Student: What surface of the flagellar hook-length control protein FliK, from Actinomycetes, does this minibinder cover?

Target: MRRLVIITATAAVTASSGLLPAQADVTRTPAPARTGTAGPCPTASGVTVVVDYQELGGATEVRCAPGAQPSGLAALENAGFTVTGTQRWGKAFVCRINGKPTAATEPCIDTPPASAYWSYWHAPNGGSWTYSSLGAGSYVPPQGSWEGWSFSKNKTPTTNPPPRVTPVRP

Starting binder: QILSHGQKEMKRKILKAAIKEVKKQAKKNGLKYESIEQEEFSADIYFSKGDKEYLVQLRVDSDGTVQLQLFVKKK

Here is the predicted structure of the unmutated complex.
Amino acid sequence: MRRLVIITATAAVTASSGLLPAQADVTRTPAPARTGTAGPCPTASGVTVVVDYQELGGATEVRCAPGAQPSGLAALENAGFTVTGTQRWGKAFVCRINGKPTAATEPCIDTPPASAYWSYWHAPNGGSWTYSSLGAGSYVPPQGSWEGWSFSKNKTPTTNPPPRVTPVRP
Amino acid sequence: QILSHGQKEMKRKILKAAIKEVKKQAKKNGLKYESIEQEEFSADIYFSKGDKEYLVQLRVDSDGTVQLQLFVKKK
Repeated sequence: MRRLVIITATAAVTASSGLLPAQADVTRTPAPARTGTAGPCPTASGVTVVVDYQELGGATEVRCAPGAQPSGLAALENAGFTVTGTQRWGKAFVCRINGKPTAATEPCIDTPPASAYWSYWHAPNGGSWTYSSLGAGSYVPPQGSWEGWSFSKNKTPTTNPPPRVTPVRP
Repeated sequence: QILSHGQKEMKRKILKAAIKEVKKQAKKNGLKYESIEQEEFSADIYFSKGDKEYLVQLRVDSDGTVQLQLFVKKK
């Protein structure tokens, strides 16, 4: 019990300390959304991004963000997805992807509830989805890896559905 | 939910311990505690330091595992 809490909390704080300088230096106006390509990246050059809408409806989307990506947020936008943050946190907290969930159910003013939010995942090519310990603005995905967004409605952390796409390049 | 009273009490104790540990580690790293928004088995804990804000999200699942996610932004 206490060992699990200590390990998890220590790892998160250490990761934050190691990443702070890089995140703090990015003050430029974000580049315009880049047109990624449909489907997974054809090679290890770039980051494949999966958006699985789950109960929000719509087909699961897989797109490629070409080349090196400075963050998971950049990969999401450069793959061609439209991102809405919250009023309180901006895009440091991804609140809406391609207009979902709608403002009628999620106004994106403050942090979405644990019962309805975009869960954020990573996978190496050919590996397994792992729930992220960092927000997308803070994580730097390796080229050739997979980034996953899966809407989590009324789940616990161990029942959060990972993206329903096997993270393997053809 | 189908959790027993004992299982729910265990999850509440785990969340309480996790919040305490996060606050301890944040203080060690010079983060100023700002606020907490807590539900029965989850907590959003806010800190600041300099020109940055931090959010630590804690969620305790049915087997007592604690998931933690850290968000950082410039004020």

Tutor: Mostly loops. The binder's sheet lies against target W89 and F93, pairs its fourth strand with the backbone of target S133 and G135, and reaches the loop around target P157. All structures and effects on binding here come from computational prediction, not from experiment.

Student: What does Q57N do in the binder's third strand?

Tutor: It is predicted to impair binding severely. Q57 rests against target F93, whereas the variant cannot be placed reliably. Asparagine keeps the amide but is one carbon shorter, so reach may matter here.

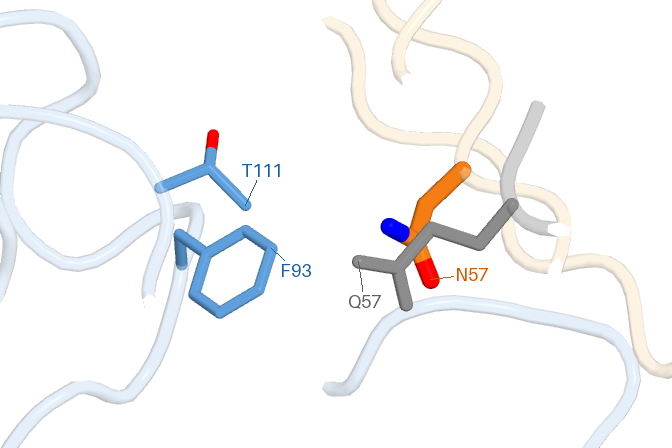
Q57N beside target F93 and T111, with the old side chain gray, the new one orange and target residues blue. Dashes in these pictures mark polar contacts in a single prediction; only those that persist from model to model count as bonds in the text.

Student: And Q67I/F71M, in the fourth strand?

Tutor: The predicted effect is strongly negative. Originally Q67 touches target P157, and F71 lies against target W89, F93 and G135. The variant has no dependable binding arrangement, and this pair alone cannot tell us which change is responsible.

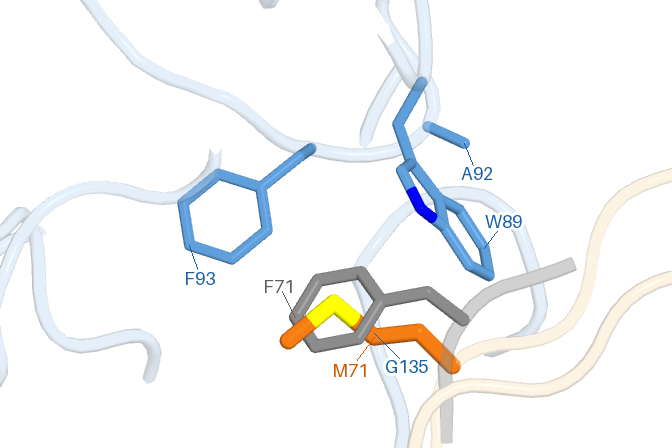
F71M with target W89, A92, F93 and G135.

Student: How about Y54I/R59V/D63Y?

Tutor: That is expected to hurt badly. In the third strand, Y54 only grazes target W89, while R59 meets target A114 and P157; D63, in a loop, has no consistent partner. Valine may be too short to replace arginine, but with three changes and an uncertain placement, that is conjecture.

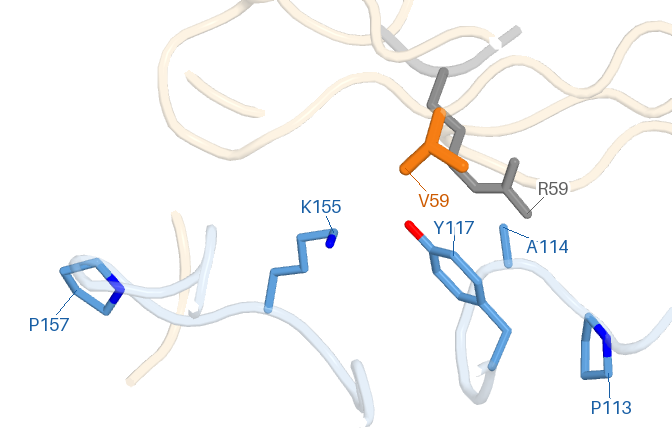
R59V with target P113, A114, Y117 and P157.

Student: What about F71M alone?

Tutor: Predicted binding is about the same, so the starting design remains the current lead. Methionine loses target G135 but still covers W89 and F93, suggesting that a flexible hydrophobic chain can stand in for the ring. Binder E21 and Q25 also pick up contacts around target T10. This points to Q67I as the trouble in the earlier pair, at least in that combination.

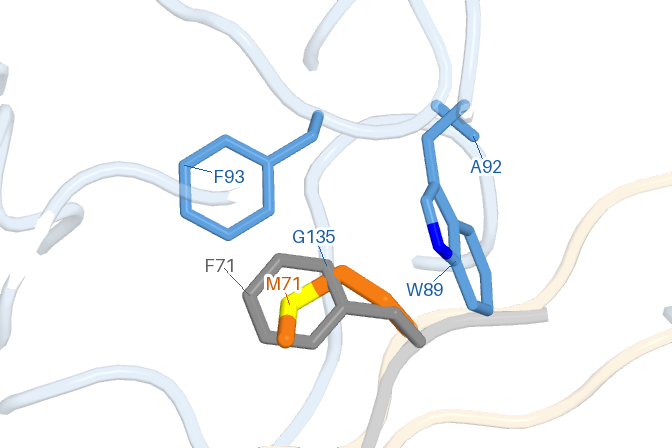
F71M alone, with target W89, A92, F93 and G135.

Student: And S35E/F71Y?

Tutor: It is predicted to destabilize the complex greatly, leaving no trustworthy placement. S35, in the first strand, only brushes target R88, while F71 sits on the target's aromatic patch. Tyrosine's hydroxyl might be awkward to bury there, though the new glutamate could also be responsible.

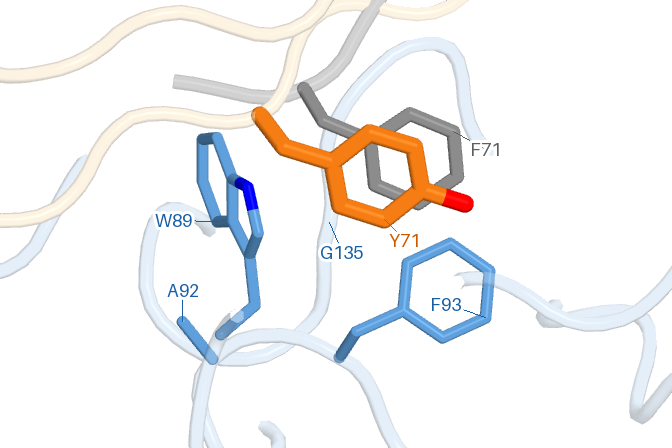
F71Y with target W89, A92, F93 and G135.

Student: What does E21K do in the binder's helix?

Tutor: The modelled interaction gets much stronger, and this becomes the current lead. E21 has no consistent partner and K21 merely grazes target T10, so local contacts explain little. However, the binder shifts: D61 gains hydrogen bonds to target T156 and the T158 backbone, and Q69 to the target's L134 backbone. The charge reversal may act indirectly.

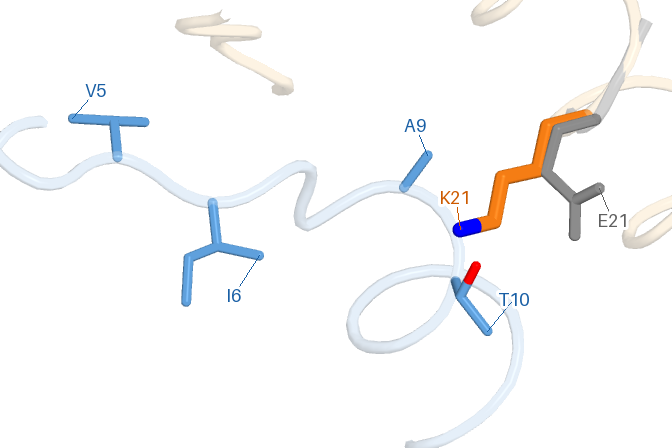
E21K with target V5, I6, A9 and T10.

Student: With K21 in place, what about D61S in the third strand?

Tutor: It is predicted to impair binding. Aspartate hydrogen-bonds to target T156 and T158. Serine still touches target P157 and T158, but those bonds vanish and the binder shifts. Perhaps such a small side chain offers too little in exchange.

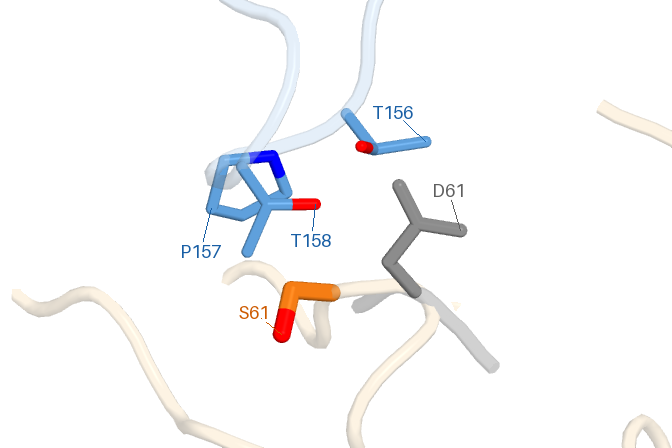
D61S with target T156, P157 and T158.

Student: And K11L/D61Q?

Tutor: The predicted effect is positive, and both changes join the current lead. In the helix, K11 only skims target T156, whereas L11 settles against P157, whose nonpolar ring suits leucine. Q61 gives up aspartate's hydrogen bonds and touches that loop lightly. As the binder moves, F41 reaches target P157, R59 and Q67 leave it, and Q67 hydrogen-bonds to target N160; E39 loses its bond to the target's A114 backbone. Hydrophobic cover for the proline may explain the gain, but neither change is isolated.

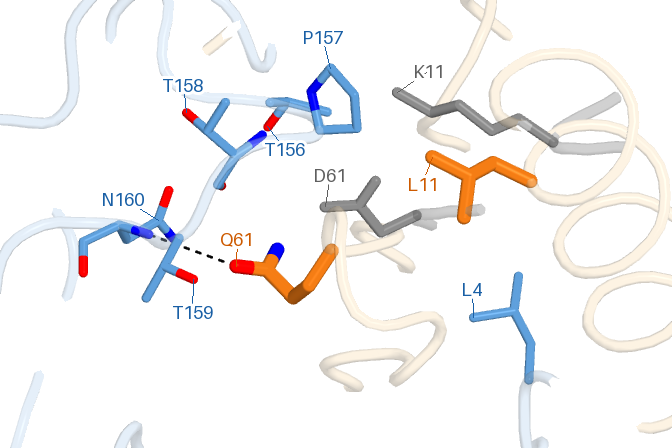
K11L/D61Q with target L4 and T156 through N160.

Student: What happens with Q67L/Q69W?

Tutor: The modelled interaction gets far weaker, with no reliable placement. In the current lead, Q67 hydrogen-bonds to target N160, while Q69 bonds to the target's S132 backbone and lies along Y131, S133 and L134. Losing those amides or crowding the fourth strand with tryptophan could be the cause.

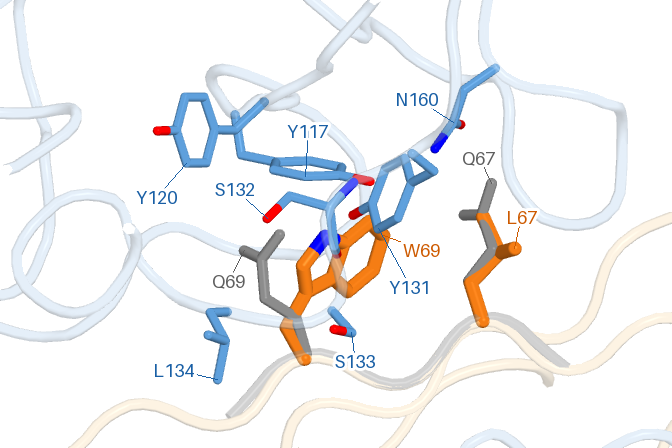
Q67L/Q69W laid onto the earlier design's pose, with target Y131 through L134 and N160.

Student: And E53D/Q67L/L68K?

Tutor: Together they are predicted to stabilize the complex, and all are carried forward. D53, in the third strand, keeps its contact with target W89. L67 stays on target Y131 but cannot bond to N160, which binder Q61 takes over as the pose shifts. Position 68 leaves target A9 and skims S132 and S133. No single change earns the credit, but leucine is tolerated at 67, casting suspicion on Q69W in the previous variant.

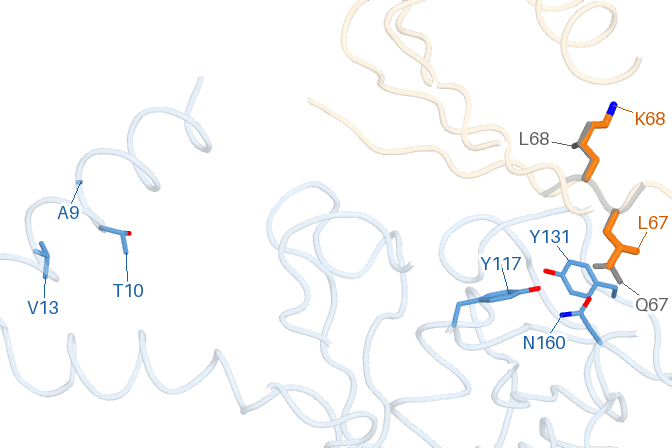
Q67L/L68K with target A9, Y117, Y131 and N160.

Student: How does L11M/Q61N/F71S fare?

Tutor: It is expected to hurt. M11 leaves target P157, N61 touches target T159 instead of bonding to N160, and S71 loses target F93 and hardly reaches W89. New contacts elsewhere, including binder L3 on target P157, apparently fail to compensate. Uncovering the aromatic patch is one plausible cause.

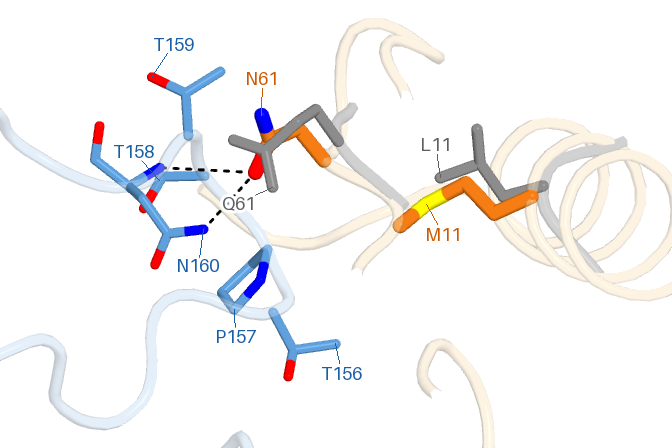
L11M/Q61N with target T156 through N160.

Student: What about E39M/Q61I?

Tutor: The predicted effect is roughly neutral, so the current lead stays. Position 39, in the first strand, only brushes the target around A114 either way. I61 trades the hydrogen bonds with target N160 for packing against T158, so those bonds seem replaceable.

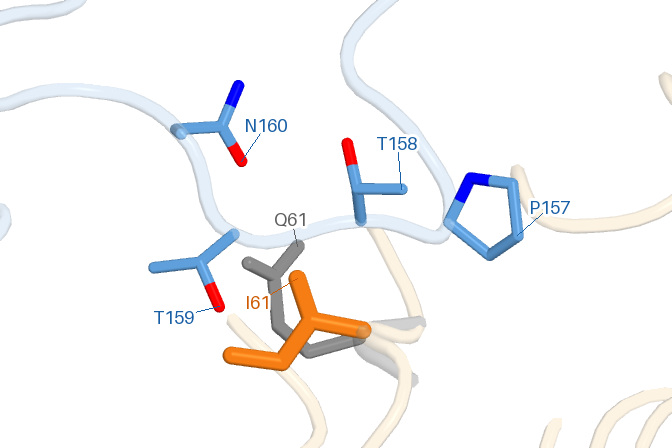
Q61I with target P157 through N160.

Student: And F41I/V60L?

Tutor: This pair is predicted to destabilize the complex. F41, in a loop, lies on target P157, which third-strand V60 just grazes; both replacements only skim target T158. Binder L11 and S62 also lose their hold on P157, although L3 reaches it. The flat phenylalanine ring may help organize this corner, but the larger residue at 60 could also disturb it.

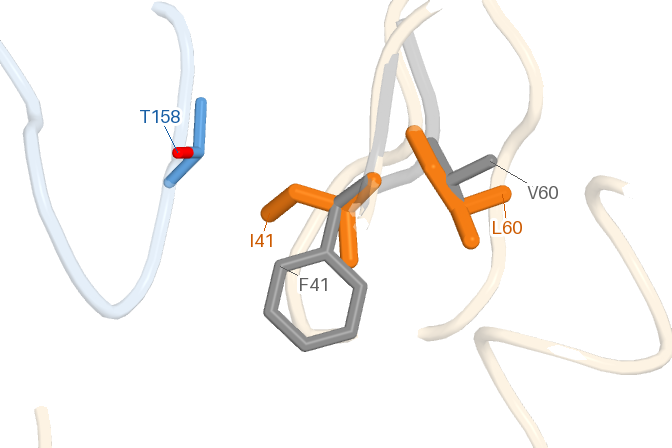
F41I/V60L with target T158, the old binder laid onto the new pose.

Student: What does S62A/K68L do?

Tutor: The modelled interaction is essentially unchanged, and the current lead is kept. Loop position 62 hydrogen-bonds to target P157 backbone to backbone, which alanine does too. Position 68 only brushes target S132 and S133 with either side chain, suggesting that lysine contributes little.

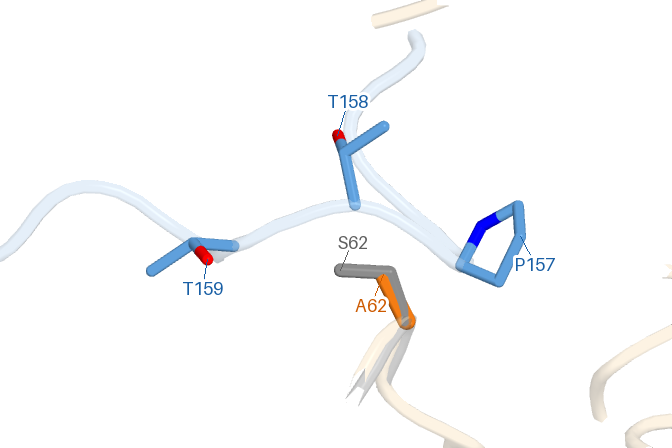
S62A with target P157, T158 and T159.

Student: And E39W/Y46D/L67I?

Tutor: The predicted effect is sharply negative. Y46, in the second strand, lies against target R88 and W89 and hydrogen-bonds to T111; L67 touches target Y131, and E39 is peripheral. In the variant the binder shifts, none of these positions holds a steady contact, and F71 loses target W89. Aspartate lacks tyrosine's ring and reach, but isoleucine at 67 is again a suspect, and the bulky tryptophan may contribute.

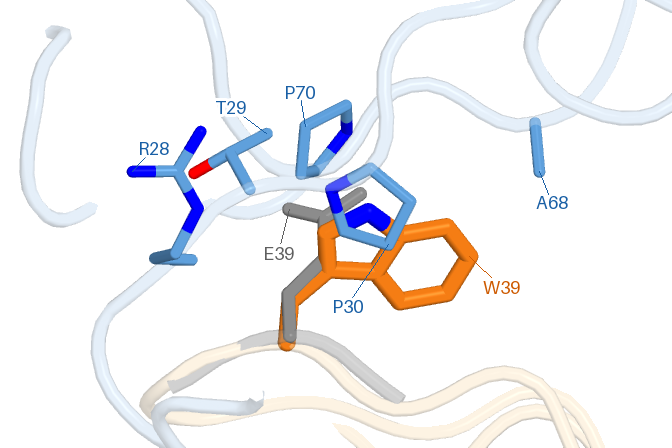
E39W with target R28, T29, P30, A68 and P70, the old binder laid onto the new pose.

Student: Which design comes out best overall?

Tutor: The one carrying K11L/E21K/E53D/D61Q/Q67L/L68K. It is predicted to bind far better than the start, and its interface is modelled with confidence.

Its sequence: QILSHGQKEMLRKILKAAIKKVKKQAKKNGLKYESIEQEEFSADIYFSKGDKDYLVQLRVQSDGTVLKQLFVKKK

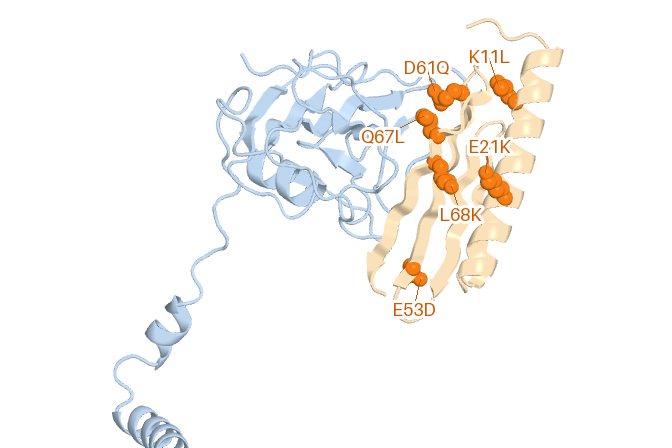
The whole final complex, with the target pale blue, the binder pale orange and side chains that differ from the start as orange spheres.

Student: So what does this target want from a binder?

Tutor: The predictions favor covering target W89 and F93 with binder Y46, L55, Q57 and a sizeable hydrophobic residue at 71, either phenylalanine or methionine. Along target Y131 to G135, they favor leucine or glutamine at binder 67, glutamine at 69 and backbone pairing through L70. Around target P157, they favor the binder's nonpolar L11 and F41 and a backbone bond from 62, with room for glutamine or isoleucine at 61. Lysine is strongly preferred over glutamate at binder 21, despite little direct contact.

They argue against shortening to asparagine at 57 or serine at 61. With less certainty, because these appear only alongside other changes, they also disfavor isoleucine at 41 or 67, aspartate at 46, valine at 59, tryptophan at 69, and serine or tyrosine at 71.